The starting design is a 92-residue minibinder that lays its β-sheet across a largely helical surface of the target, a CGNR zinc finger domain-containing protein from Actinomycetes.

Target: MPDLDRADLLLDLLNSAPVVGAGAGAGVDDLLDTDARAREWARSRGGAGTPVEAAHLRAARGVLQEVVRDRRPAADLQPFVDGVTWRPEIGAAGLRLYRHTGAAGDADRLLAVAAVLAWGALAERMPGRLRPCANGECHLFLLDRSRANTARWCSMRSCGNRMKARRHHARETPGTTGSGTP

Starting design: GKDVTIWIVIYKGKDSKDITIPVSIRGERSQLFIIVVDGNKLIVLVNSKKVFEKTGSPEEIKKLAKKVLKKILKEAIKGASDVKLENVRISQ

Modelled complex:
């Protein structure tokens, strides 16, 4: 389905402000924090690279992150897709549905629209597979496409190994009753 | 009634930081306000639709953007009994 094709864009957007560094030196590396960075981010993903596009992406990211974390209702995403329609076209290859976002200037919202629609498609067709990393200090999100659907961390290389190392260290520390299972 | 969530995003064009002000007010649906400051141009969008555009000096545009923001917040607060500000960051 066309909207699921942009799950990569959605994940890239959700993960565009990762935490970098460790402990007290940790900070957020927001890939959309400056005009130049946000417009380049958009252009490299098929966007127009305009200031209005960057603003749409930042707003959509914020609402999407809160929705995926269950801190905001999905209805808060509706304004990003207002006026979006599909136009059917019949040709030699059959039916195609073209997404239409309204009047002139709407090119600036196409990436944000695509990301929000991808969220909607995932919520409907792949429930429970898009979730925040189980590491409470991590700002990243994961989409679990595996059969088991048991992934807890954004990646094994990053948070998976870090959380395994923390659990091993805690198990070796005296005075702890009971241990959690990974 | 239904709560209305207002997202206000101000994009200043250079090294700017977003101002996101989720305001809950009584209403039918969420609303999205985007304020773009791009040097000498101000663009205001409501629910992804451009409703205002003005060209001027950068100083005039910054001043006007602040005035627009104040007006939006004033109207949002006017009908609300409980106002909660989240993720507010103010750039200098």
């Amino acid at each position: 389905m066309p909207d699921l094709d942009r799950a990569d864009l959605l994940l890239d957007l959700l993960n565009s402000a990762p935490v970098v560094g460790a402990g007290a030196g940790a900070g957020v590396d927001d890939l959309l924090d400056t005009d130049a960075r946000a417009r380049e981010w958009a252009r490299s993903r098929g966007g127009a690279g305009t200031p209005v596009e960057a603003a749409h992406l930042r707003a959509a990211r914020g609402v999407l992150q809160e929705v995926v974390r269950d801190r905001r209702p999905a209805a808060d995403l509706q304004p990003f897709v207002d006026g979006v329609t599909w136009r059917p076209e019949i040709g030699a290859a059959g039916l195609r549905l073209y997404r239409h976002t309204g009047a002139a200037g709407d090119a600036d919202r196409l990436l944000a629209v695509a990301a929000v629609l991808a969220w909607g498609a995932l919520a409907e067709r792949m429930p429970g597979r898009l979730r925040p990393c189980a590491n409470g200090e991590c700002h990243l999100f994961l989409l679990d496409r595996s059969r088991a659907n048991t992934a807890r961390w954004c990646s094994m290389r990053s948070c998976g190994n870090r959380m395994k190392a923390r659990r091993h260290h805690a198990r070796e520390t005296p005075g702890t009753t009971g241990s959690g299972t990974p | 009634g239904k709560d209305v969530t207002i997202w206000i995003v101000i994009y200043k064009g250079k090294d700017s930081k977003d101002i996101t002000i989720p305001v809950s007010i009584r209403g039918e649906r969420s609303q999205l306000f985007i304020i773009v400051v791009d040097g000498n141009k101000l663009i205001v969008l409501v629910n992804s639709k451009k409703v205002f555009e003005k060209t001027g000096s950068p100083e005039e545009i910054k001043k006007l953007a602040k005035k627009v923001l104040k007006k939006i917040l004033k109207e949002a607060i006017k009908g609300a009994s409980d106002v909660k500000l989240e993720n507010v960051r103010i750039s200098q």

In the middle of the interface, binder Leu32 rests on target Pro79 and Phe80, and binder Ile34 on target Ala55 and His56. On one flank, binder Tyr11 and Asp18 meet target Asp35 and Arg58; on the other, binder Trp7 and Ser30 reach target Arg72 and Asp76. All structures and binding outcomes here are computer predictions, not measurements.

The first candidate, Arg29Phe + Leu32Ser + Glu86Lys, is predicted to bind much more weakly than the start. The model cannot place it reliably, so only the old contacts offer clues. Serine is too small and polar to cover target Pro79 and Phe80 as leucine does, and Phe29 cannot keep the salt bridge to target Asp82.

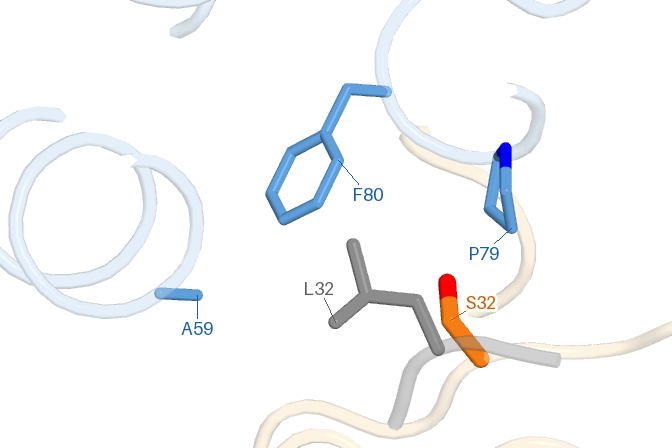
Leu32Ser, overlaid on the earlier pose, near target Ala59, Pro79 and Phe80, with the old side chain gray, the new one orange and target residues blue. Here and below, any dashes link polar atoms that lie close in one sampled model; the description keeps to bonds found in a majority of the models.

Pro22Arg + Leu32Phe + Ser48Asp is predicted to impair binding severely, and its placement is uncertain. Phenylalanine may be too bulky for the leucine's site. Arg22 brings a positive charge near target Arg72, while Asp48 replaces a hydrogen-bond donor to the backbone of target Pro79.

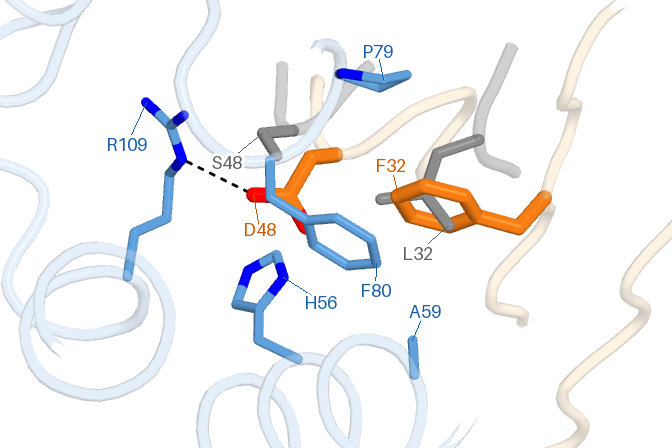
Ser48Asp and Leu32Phe with target His56, Pro79, Phe80 and Arg109.

With Asp18Lys + Ser30Ala + Leu32Ile, predicted binding is weaker, and no dependable pose emerges. Lys18 would turn a salt bridge with target Arg58 into repulsion, Ala30 lacks the hydroxyl that bonds to target Asp76, and Ile32 reshapes a central contact. Any of these could contribute.

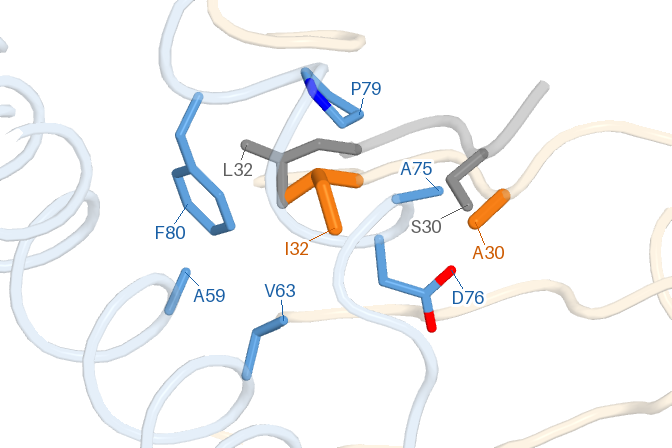
Leu32Ile and Ser30Ala with target Asp76, Pro79 and Phe80.

Tyr11His + Thr20Asp + Leu85Glu is predicted to bind more tightly and becomes the best design so far. Histidine keeps the hydrogen bond to target Asp35 and the contact with Ala55, trading Pro51 and Arg58 for Ala54. The smaller ring may suit this polar flank, but neither Asp20 nor Glu85 holds a lasting contact, and the source of the gain is unclear.

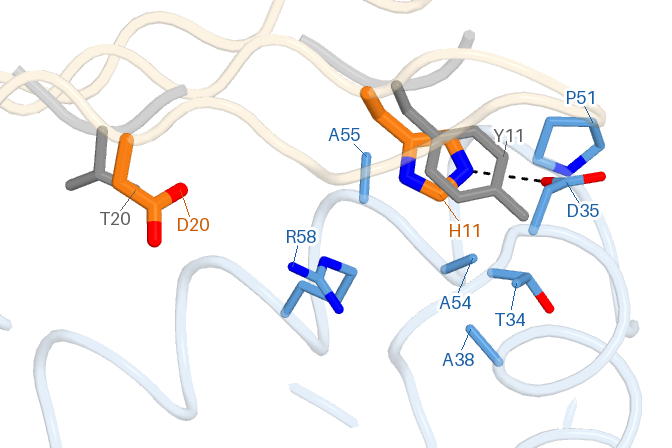
Tyr11His and Thr20Asp with target Asp35, Ala54, Ala55 and Arg58.

Built on that design, Gly13Leu + Ser30Pro + Leu73Lys is predicted to impair binding. Proline gives up the hydrogen bond to target Asp76 and adds contact with Pro79, while Leu13 and Lys73 find no partner. The binder shifts, its His11 leaving target Ala54 and Ala55 and its Thr5 losing a hydrogen bond to target Arg72, which may outweigh the contacts gained.

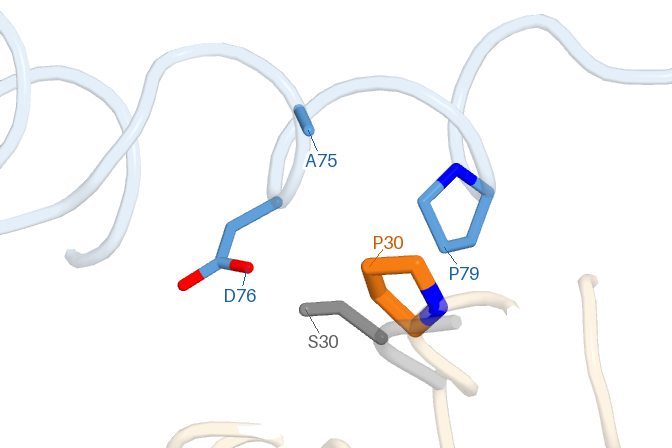
Ser30Pro with target Ala75, Asp76 and Pro79.

Pro22Ala + Ser30Pro + Ser48Gly improves predicted binding, and all three mutations are carried forward. Ala22 settles against target Ala59, and Pro30 against Ala75, Asp76 and Pro79. Gly48 gives up serine's hydrogen bond and only grazes the target. In the shifted pose, binder His11 hydrogen-bonds to target Arg58 and the backbone of Asp33. Since Ser30Pro also appears in the previous candidate, its value seems to depend on context, perhaps on small residues letting the sheet reseat.

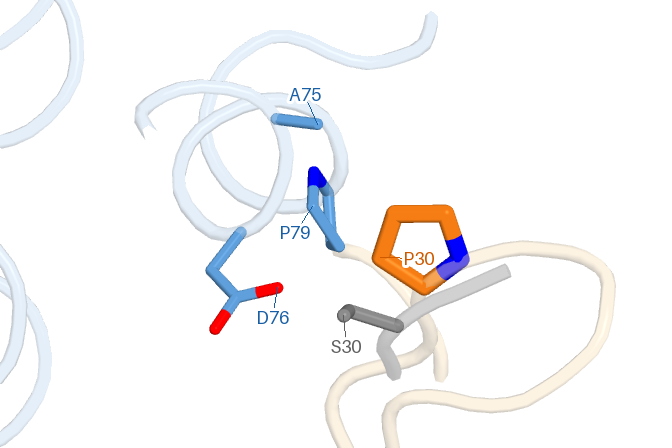
Ser30Pro beside target Ala75, Asp76 and Pro79.

Asp18Asn + Leu42Ile + Leu73Lys leaves predicted binding essentially unchanged and is not kept. Binder Asp18 now lies near the like-charged target Asp35, and asparagine replaces that repulsion with a hydrogen bond, to no evident benefit. The other two positions are not in contact with the target.

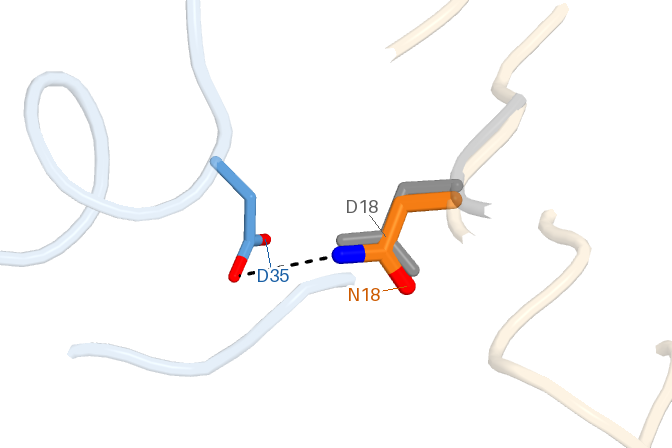
Asp18Asn with target Asp35.

Ser24Lys + Ile34Leu + Lys49Arg is predicted to bind more weakly than the best design so far. Lys24 swaps a hydrogen bond with target Arg72 for a salt bridge with Asp76, and Arg49 stays clear of the target. Leu34 keeps target His56 but loses Ala55, and binder His11 loses its hydrogen bonds to target Asp33 and Arg58. Isoleucine's branching, well suited to a strand, may fit better here.

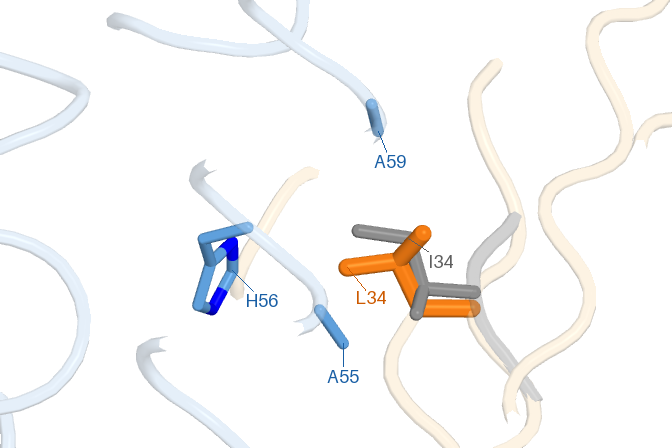
Ile34Leu with target Ala55, His56 and Ala59.

For Ala22Met + Arg26Glu + Ile34Ala, the prediction is far weaker binding, with no trustworthy pose. Methionine may crowd target Ala59, Glu26 would repel its former salt-bridge partner, target Asp76, and Ala34 removes much of the cover over target Ala55 and His56.

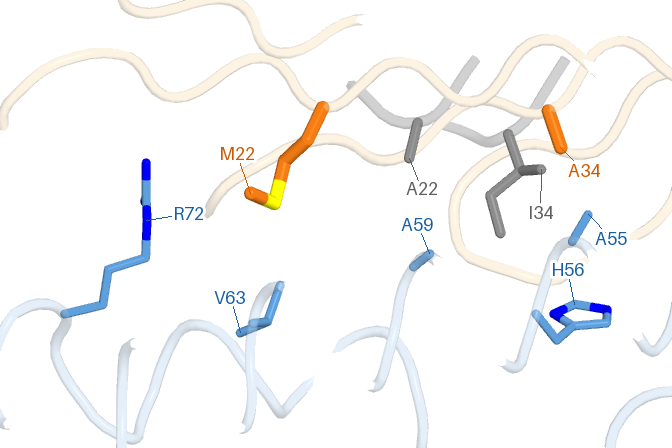
Ile34Ala and Ala22Met with target Ala55, His56, Ala59 and Val63.

Asp18Asn + Arg29Lys + Asp82Asn is predicted to bind about as well as the best design so far, which stays. Asn18 again hydrogen-bonds to target Asp35, while binder positions 29 and 82 sit off the interface in this pose. Relieving that repulsion again seems to count for little.

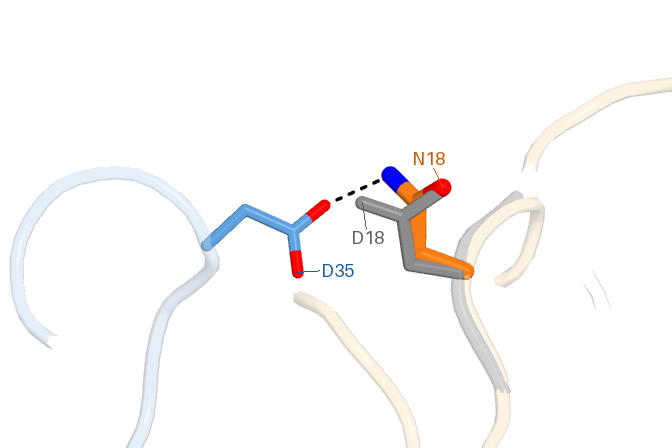
Asp18Asn beside target Asp35.

Leu32Ile + Ile34Phe + Ile90Val is predicted to impair binding greatly. Ile32 still meets target Pro79 and Phe80, Phe34 adds target Ala59 to its contacts, and Val90 is away from the interface. Binder Asn47, however, comes off target Pro79 and Asp82. The reshaped center may prop that loop away, though the contacts hardly explain so large a loss.

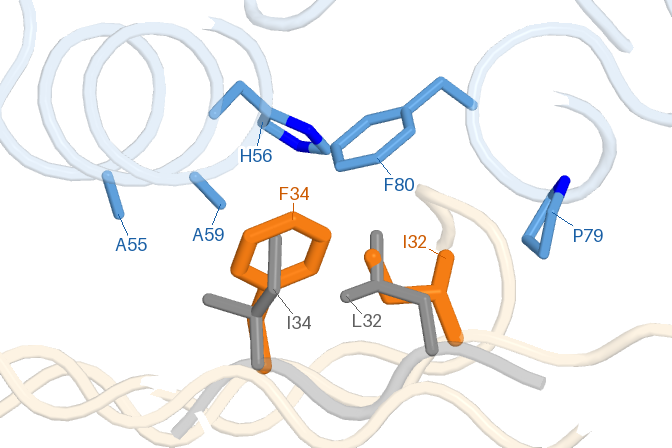
Ile34Phe and Leu32Ile with target Ala55, His56, Ala59, Pro79 and Phe80.

Predicted binding is much weaker for Leu32Ile + Asn47Gln + Gly48Glu, which the model cannot position with certainty. Both loop residues grow where the binder runs close to target His56, Pro79 and Asp82. Crowding is plausible, but Leu32Ile could be responsible too.

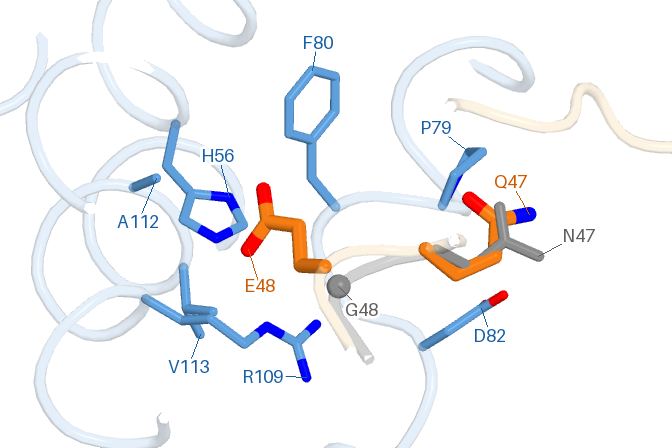
Gly48Glu and Asn47Gln, overlaid on the earlier pose, with target His56, Pro79, Asp82 and Arg109.

Gly13Leu + Phe52Tyr + Leu73Lys is predicted to improve binding and becomes the best design so far. Leu13 lies against target Asp35 and Arg58, and binder Trp7 gains target Gly62, Val63 and Glu66, although binder His11 loses its hydrogen bonds to target Asp33 and Arg58. Tyr52 and Lys73 make no direct contact. Leucine found no partner when tried earlier, so the intervening shift may have brought it within reach, but its contribution is not isolated.

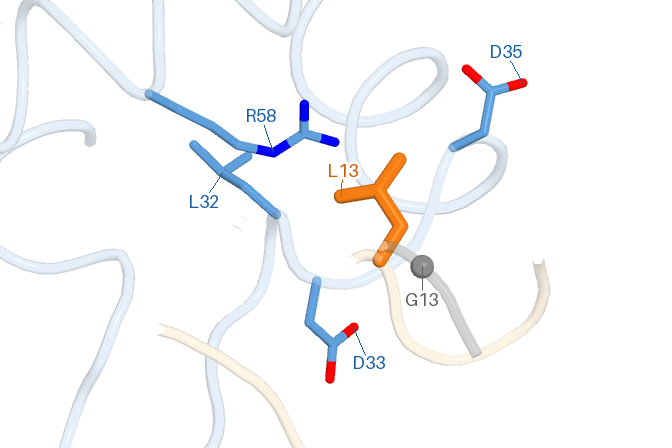
Gly13Leu with target Asp33, Asp35 and Arg58.

From there, Leu13Phe + Asp15Asn + Pro30Leu is predicted to bind more weakly. Phe13 keeps target Arg58 but moves from Asp35 to Asp33 and Thr34. Asn15 loses a glancing contact with target Thr34, and Leu30 retains proline's partners. Binder Trp7 leaves target Gly62, Val63 and Glu66, suggesting that the larger side chains disturb how the sheet sits.

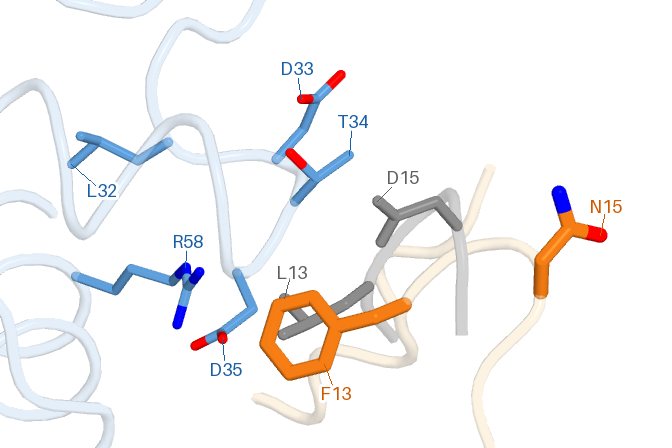
Leu13Phe and Asp15Asn with target Asp33, Thr34, Asp35 and Arg58.

Leu32Lys + Val36Thr + Asn47Asp brings a large drop in predicted binding and leaves the pose unresolved. Lysine would put a charge against the nonpolar target Pro79 and Phe80, and Asp47 would face the like-charged target Asp82. Val36 is only marginally in contact to begin with.

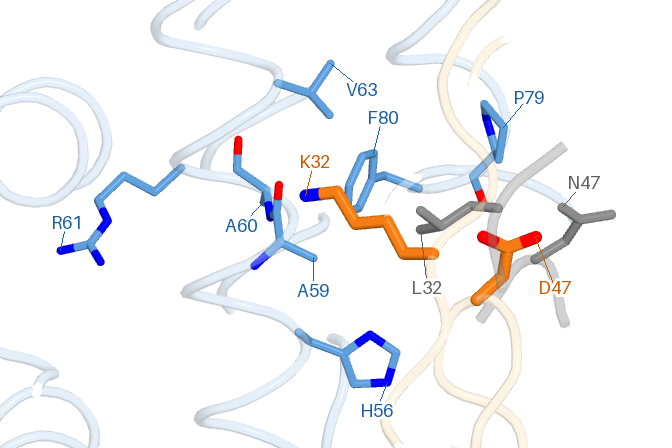
Leu32Lys and Asn47Asp, overlaid on the earlier pose, with target His56, Ala59, Pro79 and Phe80.

Lys14Glu + Asp20Lys + Arg26His is predicted to bind far more weakly. Glu14 loses its contacts with target Asp33 and Thr34, including a backbone hydrogen bond. Lys20 still touches target Arg58 and His26 still touches target Pro73, but the salt bridges to target Arg58 and Asp76 are gone and the binder shifts. Poorer charge matching on both flanks is the likely cause.

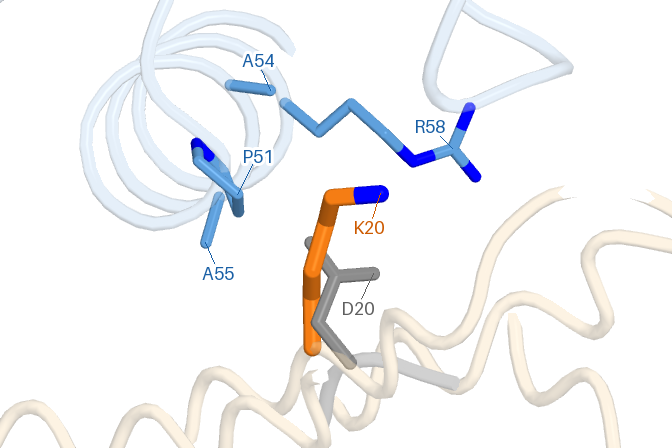
Asp20Lys with target Pro51, Ala54, Ala55 and Arg58.

The best design overall carries Tyr11His + Gly13Leu + Thr20Asp + Pro22Ala + Ser30Pro + Ser48Gly + Phe52Tyr + Leu73Lys + Leu85Glu. It is predicted to bind much more tightly than the start, and the model is confident of its interface.

Final design: GKDVTIWIVIHKLKDSKDIDIAVSIRGERPQLFIIVVDGNKLIVLVNGKKVYEKTGSPEEIKKLAKKVLKKIKKEAIKGASDVKEENVRISQ

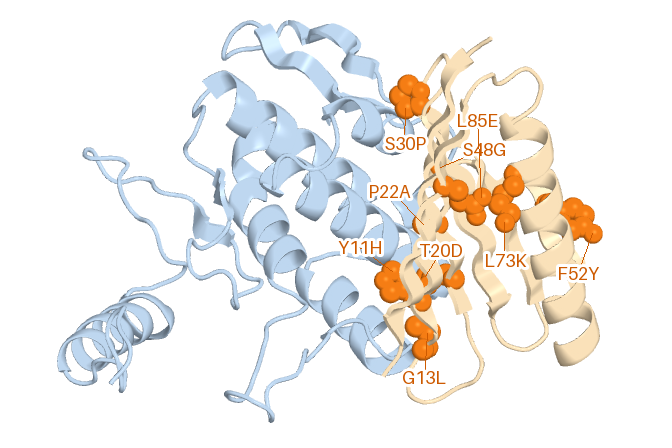
The final complex, with the target pale blue, the binder pale orange and side chains that differ from the start as orange spheres.

Because mutations always come in groups, the preferences at single positions are inferences. At the center, the predictions favor medium-sized aliphatic side chains: binder Leu32 on target Pro79 and Phe80, and binder Ile34 on target His56 and Ala59. Every candidate that changes either is predicted to bind more weakly, even when the swap is only between leucine and isoleucine. Around them, compact residues are favored, with binder Ala22 against target Ala59, binder Pro30 against target Ala75 and Pro79, and Asn47 and Gly48 in the nearby binder loop.

On the flanks, the predictions favor matched charges, with binder Asp20 facing target Arg58, binder Arg26 facing target Asp76, and binder Lys14 beside target Asp33. Binder His11 and Leu13 cover target Arg58, and binder Trp7 lies along the target helix from Gly62 to Glu66. The changes to avoid are added bulk or charge at the center, acidic residues at binder positions 47 and 48, and charge reversals on the flanks.